Changing a minibinder against a LytTr domain, side chain by side chain

A phenylalanine on one of the target's strands lies where a strand and a helix of the binder meet, in a site that also takes in prolines, acidic side chains and other aromatic rings. The target is a LytTr DNA-binding domain-containing protein from Sphingobacterium, possibly just one domain of it, and the binder is a 74-residue minibinder.

Target sequence: MPFKIIFPAPYQVTDIYDDNLDINIVLSNGDVYFGTLFTLKNIRKLMINNNEVYFWSTDMLIVEDLSYQSIHKIIETVLNDGYFEMAFSKIGTIKTVYSHREWKEYADINKIRSI

Starting binder: MAVVLVFVEAIIEGGRLKARVRGYFVDEEGNETLVKDEVVNVNNVSSYVQAFEVEDEETALRWVERVIHIVRRR

Every structure and every shift in binding described here is computed, with nothing measured in the lab. Each design is made from, and compared with, the best one so far, called the incumbent.

Design 1. Changing the binder's tyrosine 48 to isoleucine and arginine 73 to isoleucine renders it far less potent in prediction. In the incumbent, Tyr48 on the fourth strand rests against target Pro8, Ala9 and Tyr106 and hydrogen-bonds to target Asp22. Arg73, on the helix, pairs with target Glu52 and lies against target Phe55. Isoleucine can make neither polar link, but the variant has no reliable placement, and the loss cannot be divided between the changes.

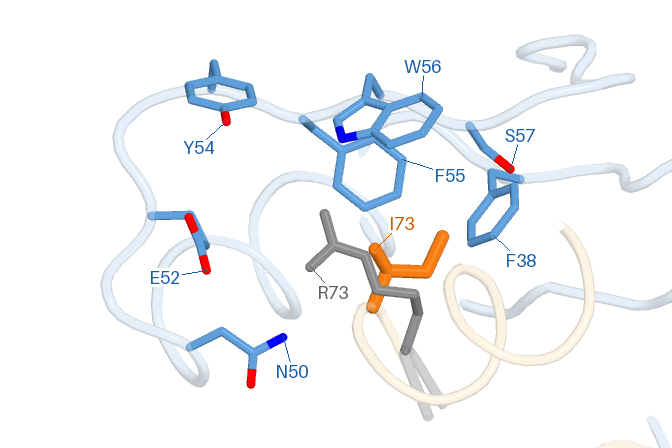
Arginine 73 to isoleucine near target Glu52, Phe55 and Trp56, with the old side chain gray, the new one orange and target residues blue. These views use one predicted model apiece and draw its polar contacts as dashes; only those that persist from model to model count as bonds in the text.

Design 2. Per the model, changing serine 46 to glutamine moves binding neither up nor down. The binder's loop serine only grazes target Ala9 and Gln12. The longer glutamine lies against Ala9 and hydrogen-bonds to Gln12 and the backbone of target Pro10. These links may merely replace bonds to water, and the serine stays.

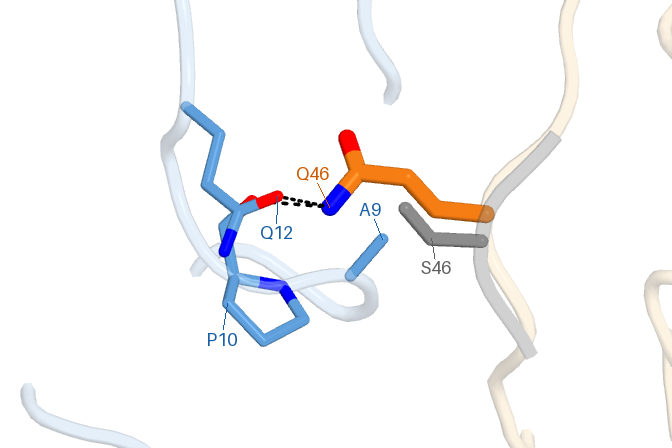
Serine 46 to glutamine beside target Ala9, Pro10 and Gln12.

Design 3. After changing tyrosine 48 to isoleucine and glutamate 53 to proline, predicted binding deteriorates sharply. Binder Glu53 makes a backbone-to-backbone hydrogen bond with target Ile91, packs against Ile91, Gly92 and Thr96, and hydrogen-bonds to Thr96. Proline lacks a backbone NH and fits strands poorly, so it could disturb this pairing. However, Tyr48 is also gone, and no dependable complex emerges to inspect.

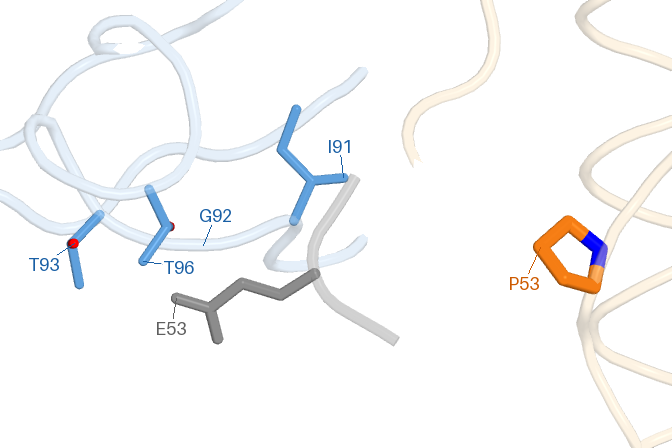
Glutamate 53 to proline, laid onto the incumbent's pose by target Ile91, Gly92 and Thr96.

Design 4. The computed effect of changing tyrosine 48 to leucine is a steep fall in target engagement. This change alone leaves the binder without a settled position. Leucine is hydrophobic, but it has neither a flat ring for target Pro8 and Tyr106 nor a hydroxyl for target Asp22, which suggests that nonpolar bulk is not enough.

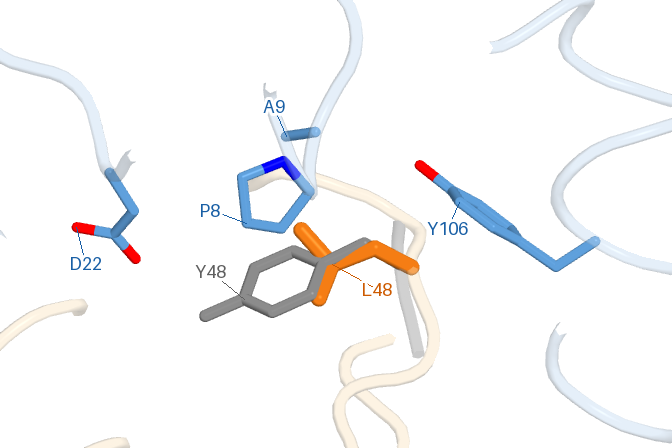
Tyrosine 48 to leucine, laid onto the incumbent's pose by target Pro8, Ala9, Asp22 and Tyr106.

Design 5. Changing histidine 69 to serine and isoleucine 70 to arginine, both on the helix, gives a tighter predicted binder than the incumbent. His69 lies against target Trp56 and Ser57 and bonds to the Trp56 backbone; serine makes no lasting contact, and binder Arg73 takes over that bond. Ile70 touches target Phe34, whereas arginine forms a salt bridge with target Asp22 and a hydrogen bond to target Thr36. Binder Arg73 also lets go of target Glu52, and binder Arg74 trades Asp22 for target Asp19. A long cation plausibly suits this acidic patch, though neither change is tested alone. Both are carried forward.

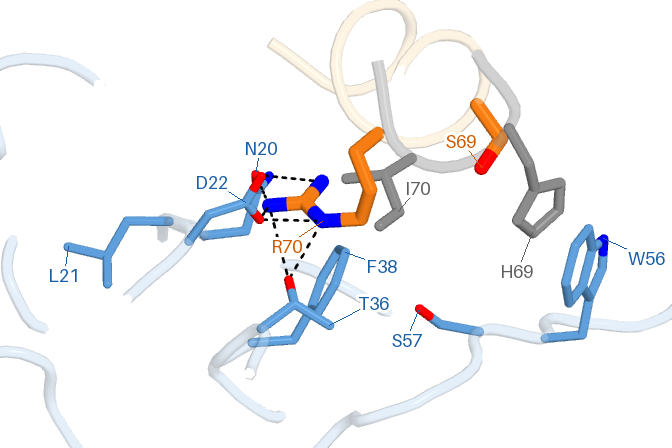
Isoleucine 70 to arginine and histidine 69 to serine near target Asp22, Thr36, Trp56 and Ser57.

Design 6. With glutamate 53 changed to aspartate and arginine 73 to glutamine, binding is predicted to be worse. Asp53 retains the contacts of glutamate. Gln73 keeps target Phe55 and the bond to the Trp56 backbone, and its own backbone bonds to target Asn50, but it gives up arginine's packing against target Phe38. Binder Ser46 also loses a bond to target Gln12. Shorter reach or lost charge at 73 may matter, although the aspartate cannot be cleared.

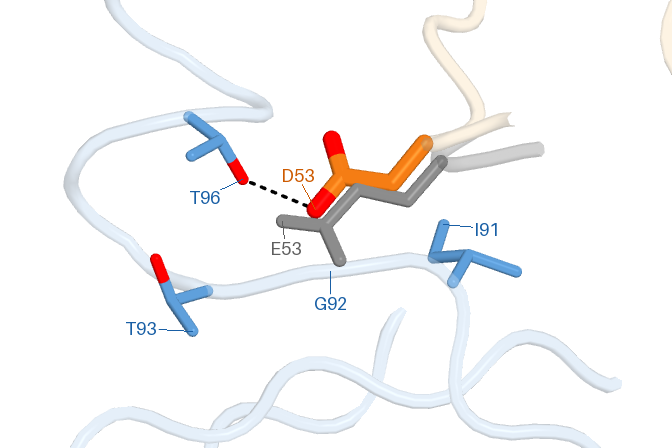
Glutamate 53 to aspartate beside target Ile91, Gly92 and Thr96.

Design 7. Changing glutamate 29 to aspartate renders the binder neither more nor less potent in prediction. Neither side chain holds a contact with the target from this loop, and the charge is the same. Elsewhere, binder Arg70 exchanges its salt bridge with target Asp22 for a hydrogen bond to target Thr58. The incumbent stays.

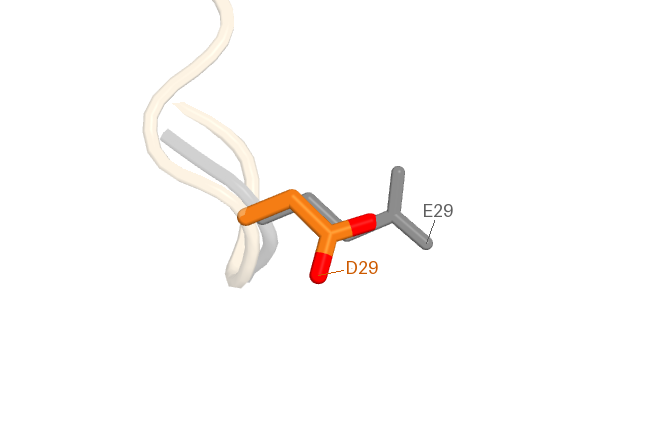
Glutamate 29 to aspartate, with no target residue close enough to draw.

Design 8. Per the model, changing leucine 5 to lysine, glutamate 29 to aspartate and valine 49 to methionine moves binding upward. None of the old side chains touches the target consistently in the incumbent. Lys5, on the first strand, reaches target His100 and forms a salt bridge with target Glu102. Met49, on the fourth, extends against target His100, Glu102, Trp103 and Tyr106, and binder Phe7 gains contact with Tyr106. Asp29 remains out of contact and is neutral alone, so the gain probably comes from the added charge pair, the flexible methionine among aromatic rings, or both. All three changes are kept.

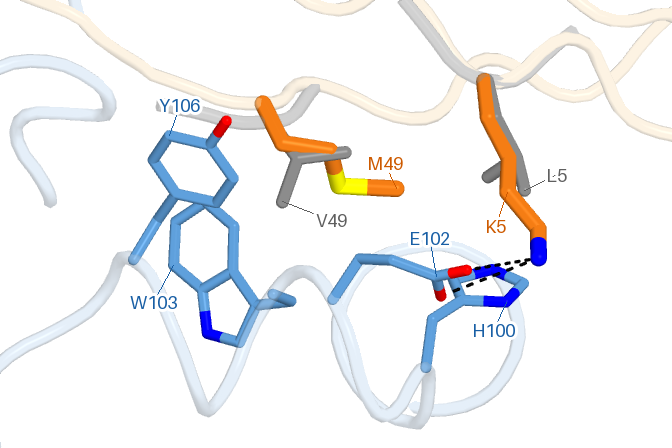
Valine 49 to methionine and leucine 5 to lysine by target His100, Glu102, Trp103 and Tyr106.

Design 9. After changing methionine 49 to serine, predicted binding deteriorates greatly. Serine loses the methionine's contacts with target His100, Glu102, Trp103 and Tyr106, and only brushes target Pro8. A small polar side chain presumably leaves this largely aromatic surface uncovered. Binder Arg73 regains its salt bridge with target Glu52, but that does not compensate.

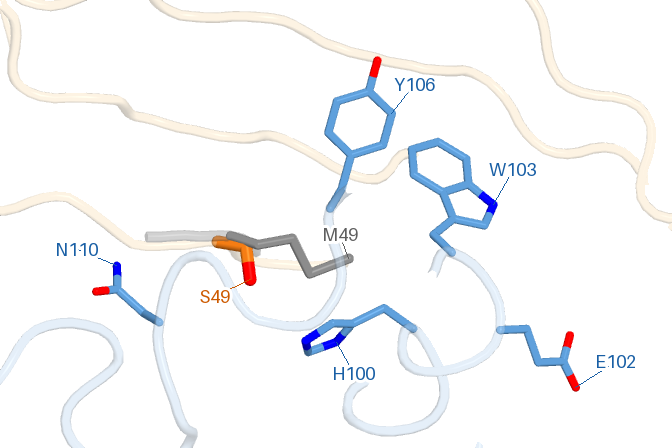
Methionine 49 to serine near target His100, Glu102, Trp103 and Tyr106.

Design 10. The computed effect of changing phenylalanine 7 to arginine is much reduced engagement. Phe7, on the first strand, lies against target Glu102 and Tyr106. Arginine finds no steady partner despite the nearby acid, and binder Lys5 stops packing against Glu102. The ring seems to supply a fit that an opposite charge cannot replace.

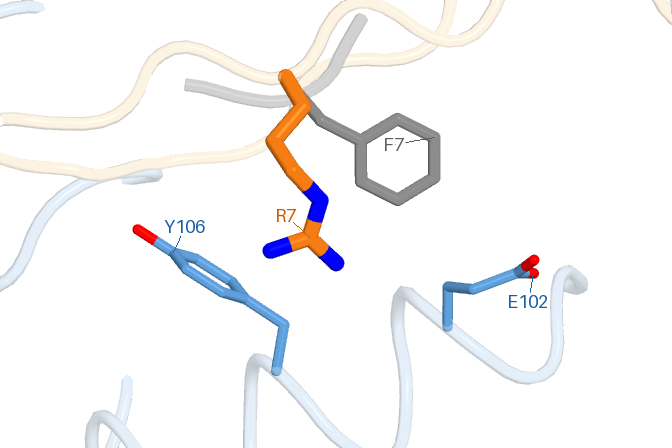
Phenylalanine 7 to arginine near target Glu102 and Tyr106.

Design 11. Changing tyrosine 48 to phenylalanine yields a far looser predicted binder than the incumbent. Tyr48 here contacts target Pro8 and Ala9 and hydrogen-bonds to target Asp22. Phenylalanine removes only the hydroxyl, yet the binder can no longer be placed with confidence. A ring alone appears insufficient, and the bond to Asp22 is one possible reason.

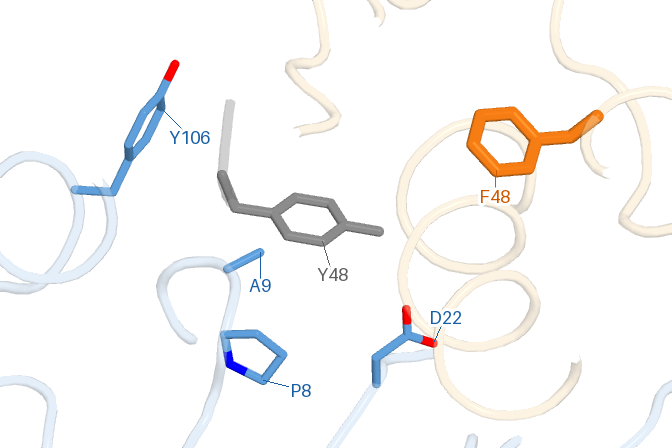
Tyrosine 48 to phenylalanine, laid onto the incumbent's pose by target Pro8, Ala9, Asp22 and Tyr106.

Design 12. The variant changing glutamine 50 to histidine is predicted to bind better. On the fourth strand, Gln50 hydrogen-bonds to target Asn24. Histidine preserves that bond and adds packing against target Pro8 and Phe34, while binder Trp63 also gains contact with Phe34. A polar ring apparently serves both purposes, outweighing the loss of binder Arg66's salt bridge with target Asp59 and binder Ala51's contact with target Val97. This design becomes the incumbent.

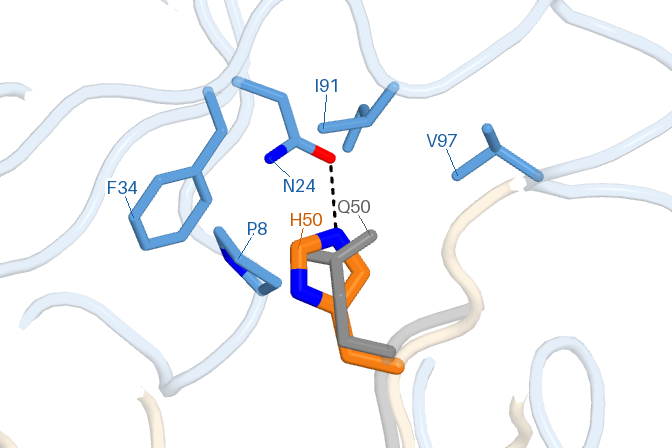
Glutamine 50 to histidine among target Pro8, Asn24 and Phe34.

Design 13. Changing tyrosine 48 to lysine and methionine 49 to phenylalanine renders the binder much less potent in prediction. Lys48 keeps target Ala9 and forms a salt bridge with target Asp22, but loses target Pro8, and binder His50 loses its bond to target Asn24. Phe49 touches the same residues as methionine. The earlier designs make the missing tyrosine the likelier cause, though a poor fit of the rigid phenylalanine remains possible.

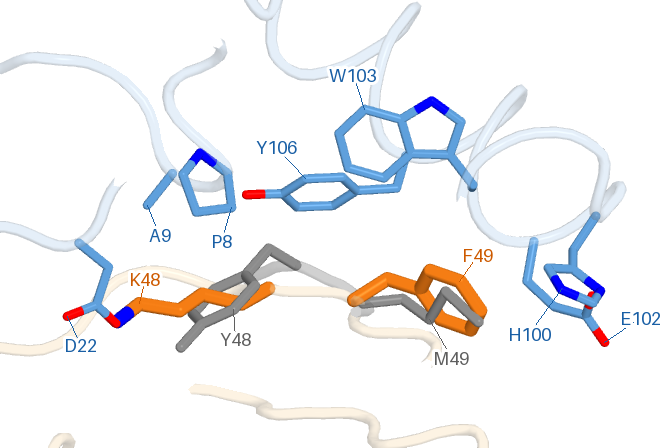
Methionine 49 to phenylalanine and tyrosine 48 to lysine near target Pro8, Asp22, Trp103 and Tyr106.

Design 14. Per the model, changing asparagine 44 to aspartate and tyrosine 48 to leucine moves binding steeply downward. Asn44, in a loop, only skims target Gln12, while Tyr48 rests on target Pro8 and Ala9. The variant has no trustworthy pose. Leucine alone does similar damage in design 4, so little can be learned about the aspartate.

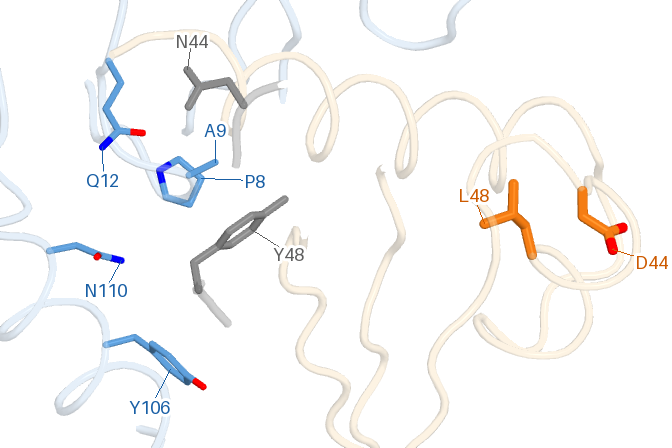
Tyrosine 48 to leucine and asparagine 44 to aspartate, laid onto the incumbent's pose by target Pro8, Ala9 and Gln12.

Design 15. After changing tyrosine 48 to phenylalanine, now alongside His50, predicted binding again deteriorates sharply, with no reliable placement. In this incumbent, Tyr48 touches target Pro8 and Ala9 but shows no bond to target Asp22. That bond therefore cannot be the whole explanation, and the contacts leave the importance of the hydroxyl unexplained.

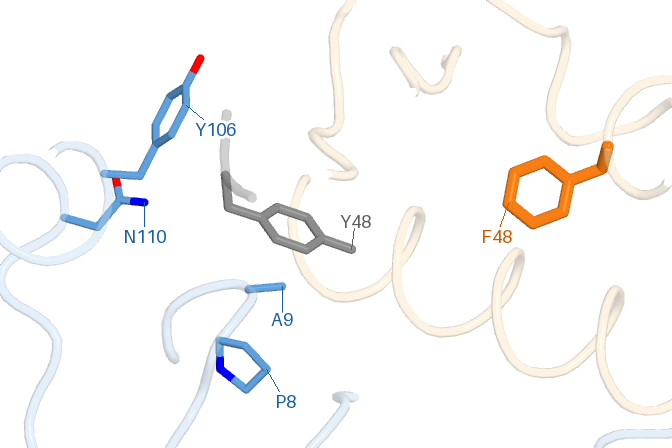
Tyrosine 48 to phenylalanine, laid onto the incumbent's pose by target Pro8, Ala9, Tyr106 and Asn110.

Design 16. The computed effect of changing serine 69 to valine and arginine 70 to leucine is a large drop in engagement. Neither side chain at 69 holds a target contact. Arg70 by now packs against target Phe34 and Thr36, hydrogen-bonds to target Thr58 and pairs with target Asp59. Leucine keeps the packing and adds target Phe38, but forfeits the polar links. Their loss is the likelier cause, though valine, a poor helix former, may contribute.

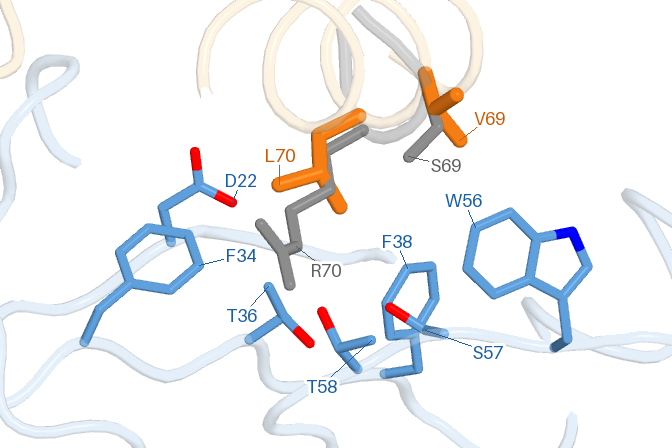
Arginine 70 to leucine and serine 69 to valine near target Phe34, Thr36, Phe38 and Thr58.

Design 17. Changing tyrosine 48 to alanine produces a much looser predicted binder. Alanine keeps target Ala9 but no longer touches target Pro8. Binder Met49 gains a backbone bond to Pro8, while binder His50 moves toward target Asp22 and loses target Asn24 and Phe34. The tyrosine may thus help hold its strand neighbors in position.

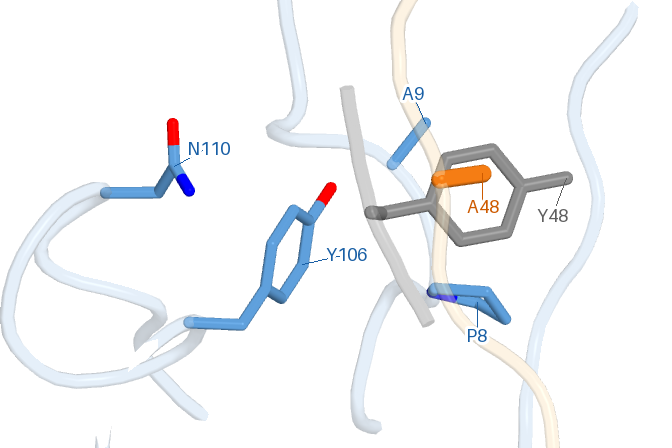
Tyrosine 48 to alanine near target Pro8, Ala9 and Tyr106.

Design 18. The variant changing valine 3 to serine and glutamate 53 to lysine is predicted to bind far worse. Val3, on the first strand, scarcely meets target Thr96 and His100, whereas Glu53 bonds to the backbone of target Ile91 and to Thr96. Reversing the charge may upset that arrangement, and serine may weaken the binder's own sheet. With no convincing pose, the two cannot be separated.

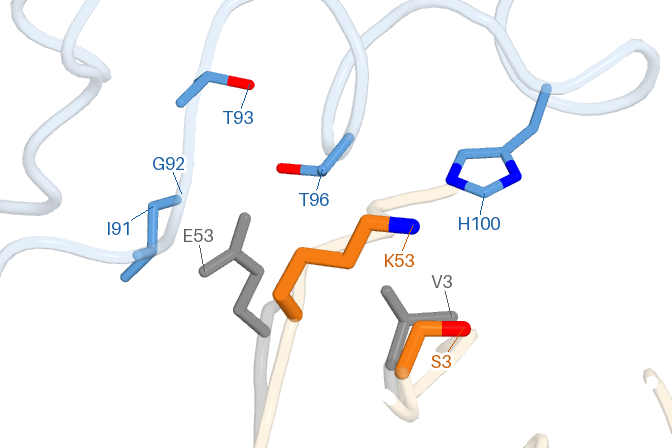
Glutamate 53 to lysine and valine 3 to serine, laid onto the incumbent's pose by target Ile91, Thr96 and His100.

The best design overall is design 12. It carries Lys5, Asp29, Met49, His50, Ser69 and Arg70, has a confidently modelled interface, and is predicted to bind far better than the starting design.

Final binder: MAVVKVFVEAIIEGGRLKARVRGYFVDEDGNETLVKDEVVNVNNVSSYMHAFEVEDEETALRWVERVISRVRRR

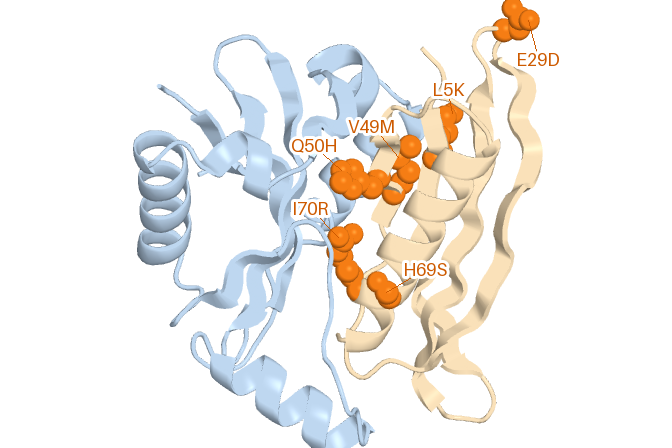
The final complex, with the target pale blue, the binder pale orange and the side chains that differ from the start as orange spheres.

The predictions favor an interface built around the binder's fourth strand. Position 48 wants tyrosine against target Pro8 and Ala9, as every design replacing it fares far worse. Position 49 favors a long nonpolar side chain, methionine, against target His100, Trp103 and Tyr106. Position 50 favors histidine, which both bonds to target Asn24 and packs against Phe34. Glu53 pairs with the target's Ile91 backbone and is best left alone, though it is only changed alongside other positions. Binder Phe52 and Trp63 cover target Phe34 and Ile91 but go untested.

On either side of that strand, the predictions favor the ring of binder Phe7 and, from combined changes only, long positive side chains: Lys5 facing target Glu102, Arg70 reaching target Thr58 and Asp59, and Arg73 lying against target Phe38 and Phe55. The changes tried at loop positions 29 and 46 bring no gain by themselves. What the predictions warn against is shrinking the side chains at 48 and 49, giving up the polar tip of Arg70 for hydrophobic packing, and trading an aromatic ring for a positive charge simply because a target acid is nearby.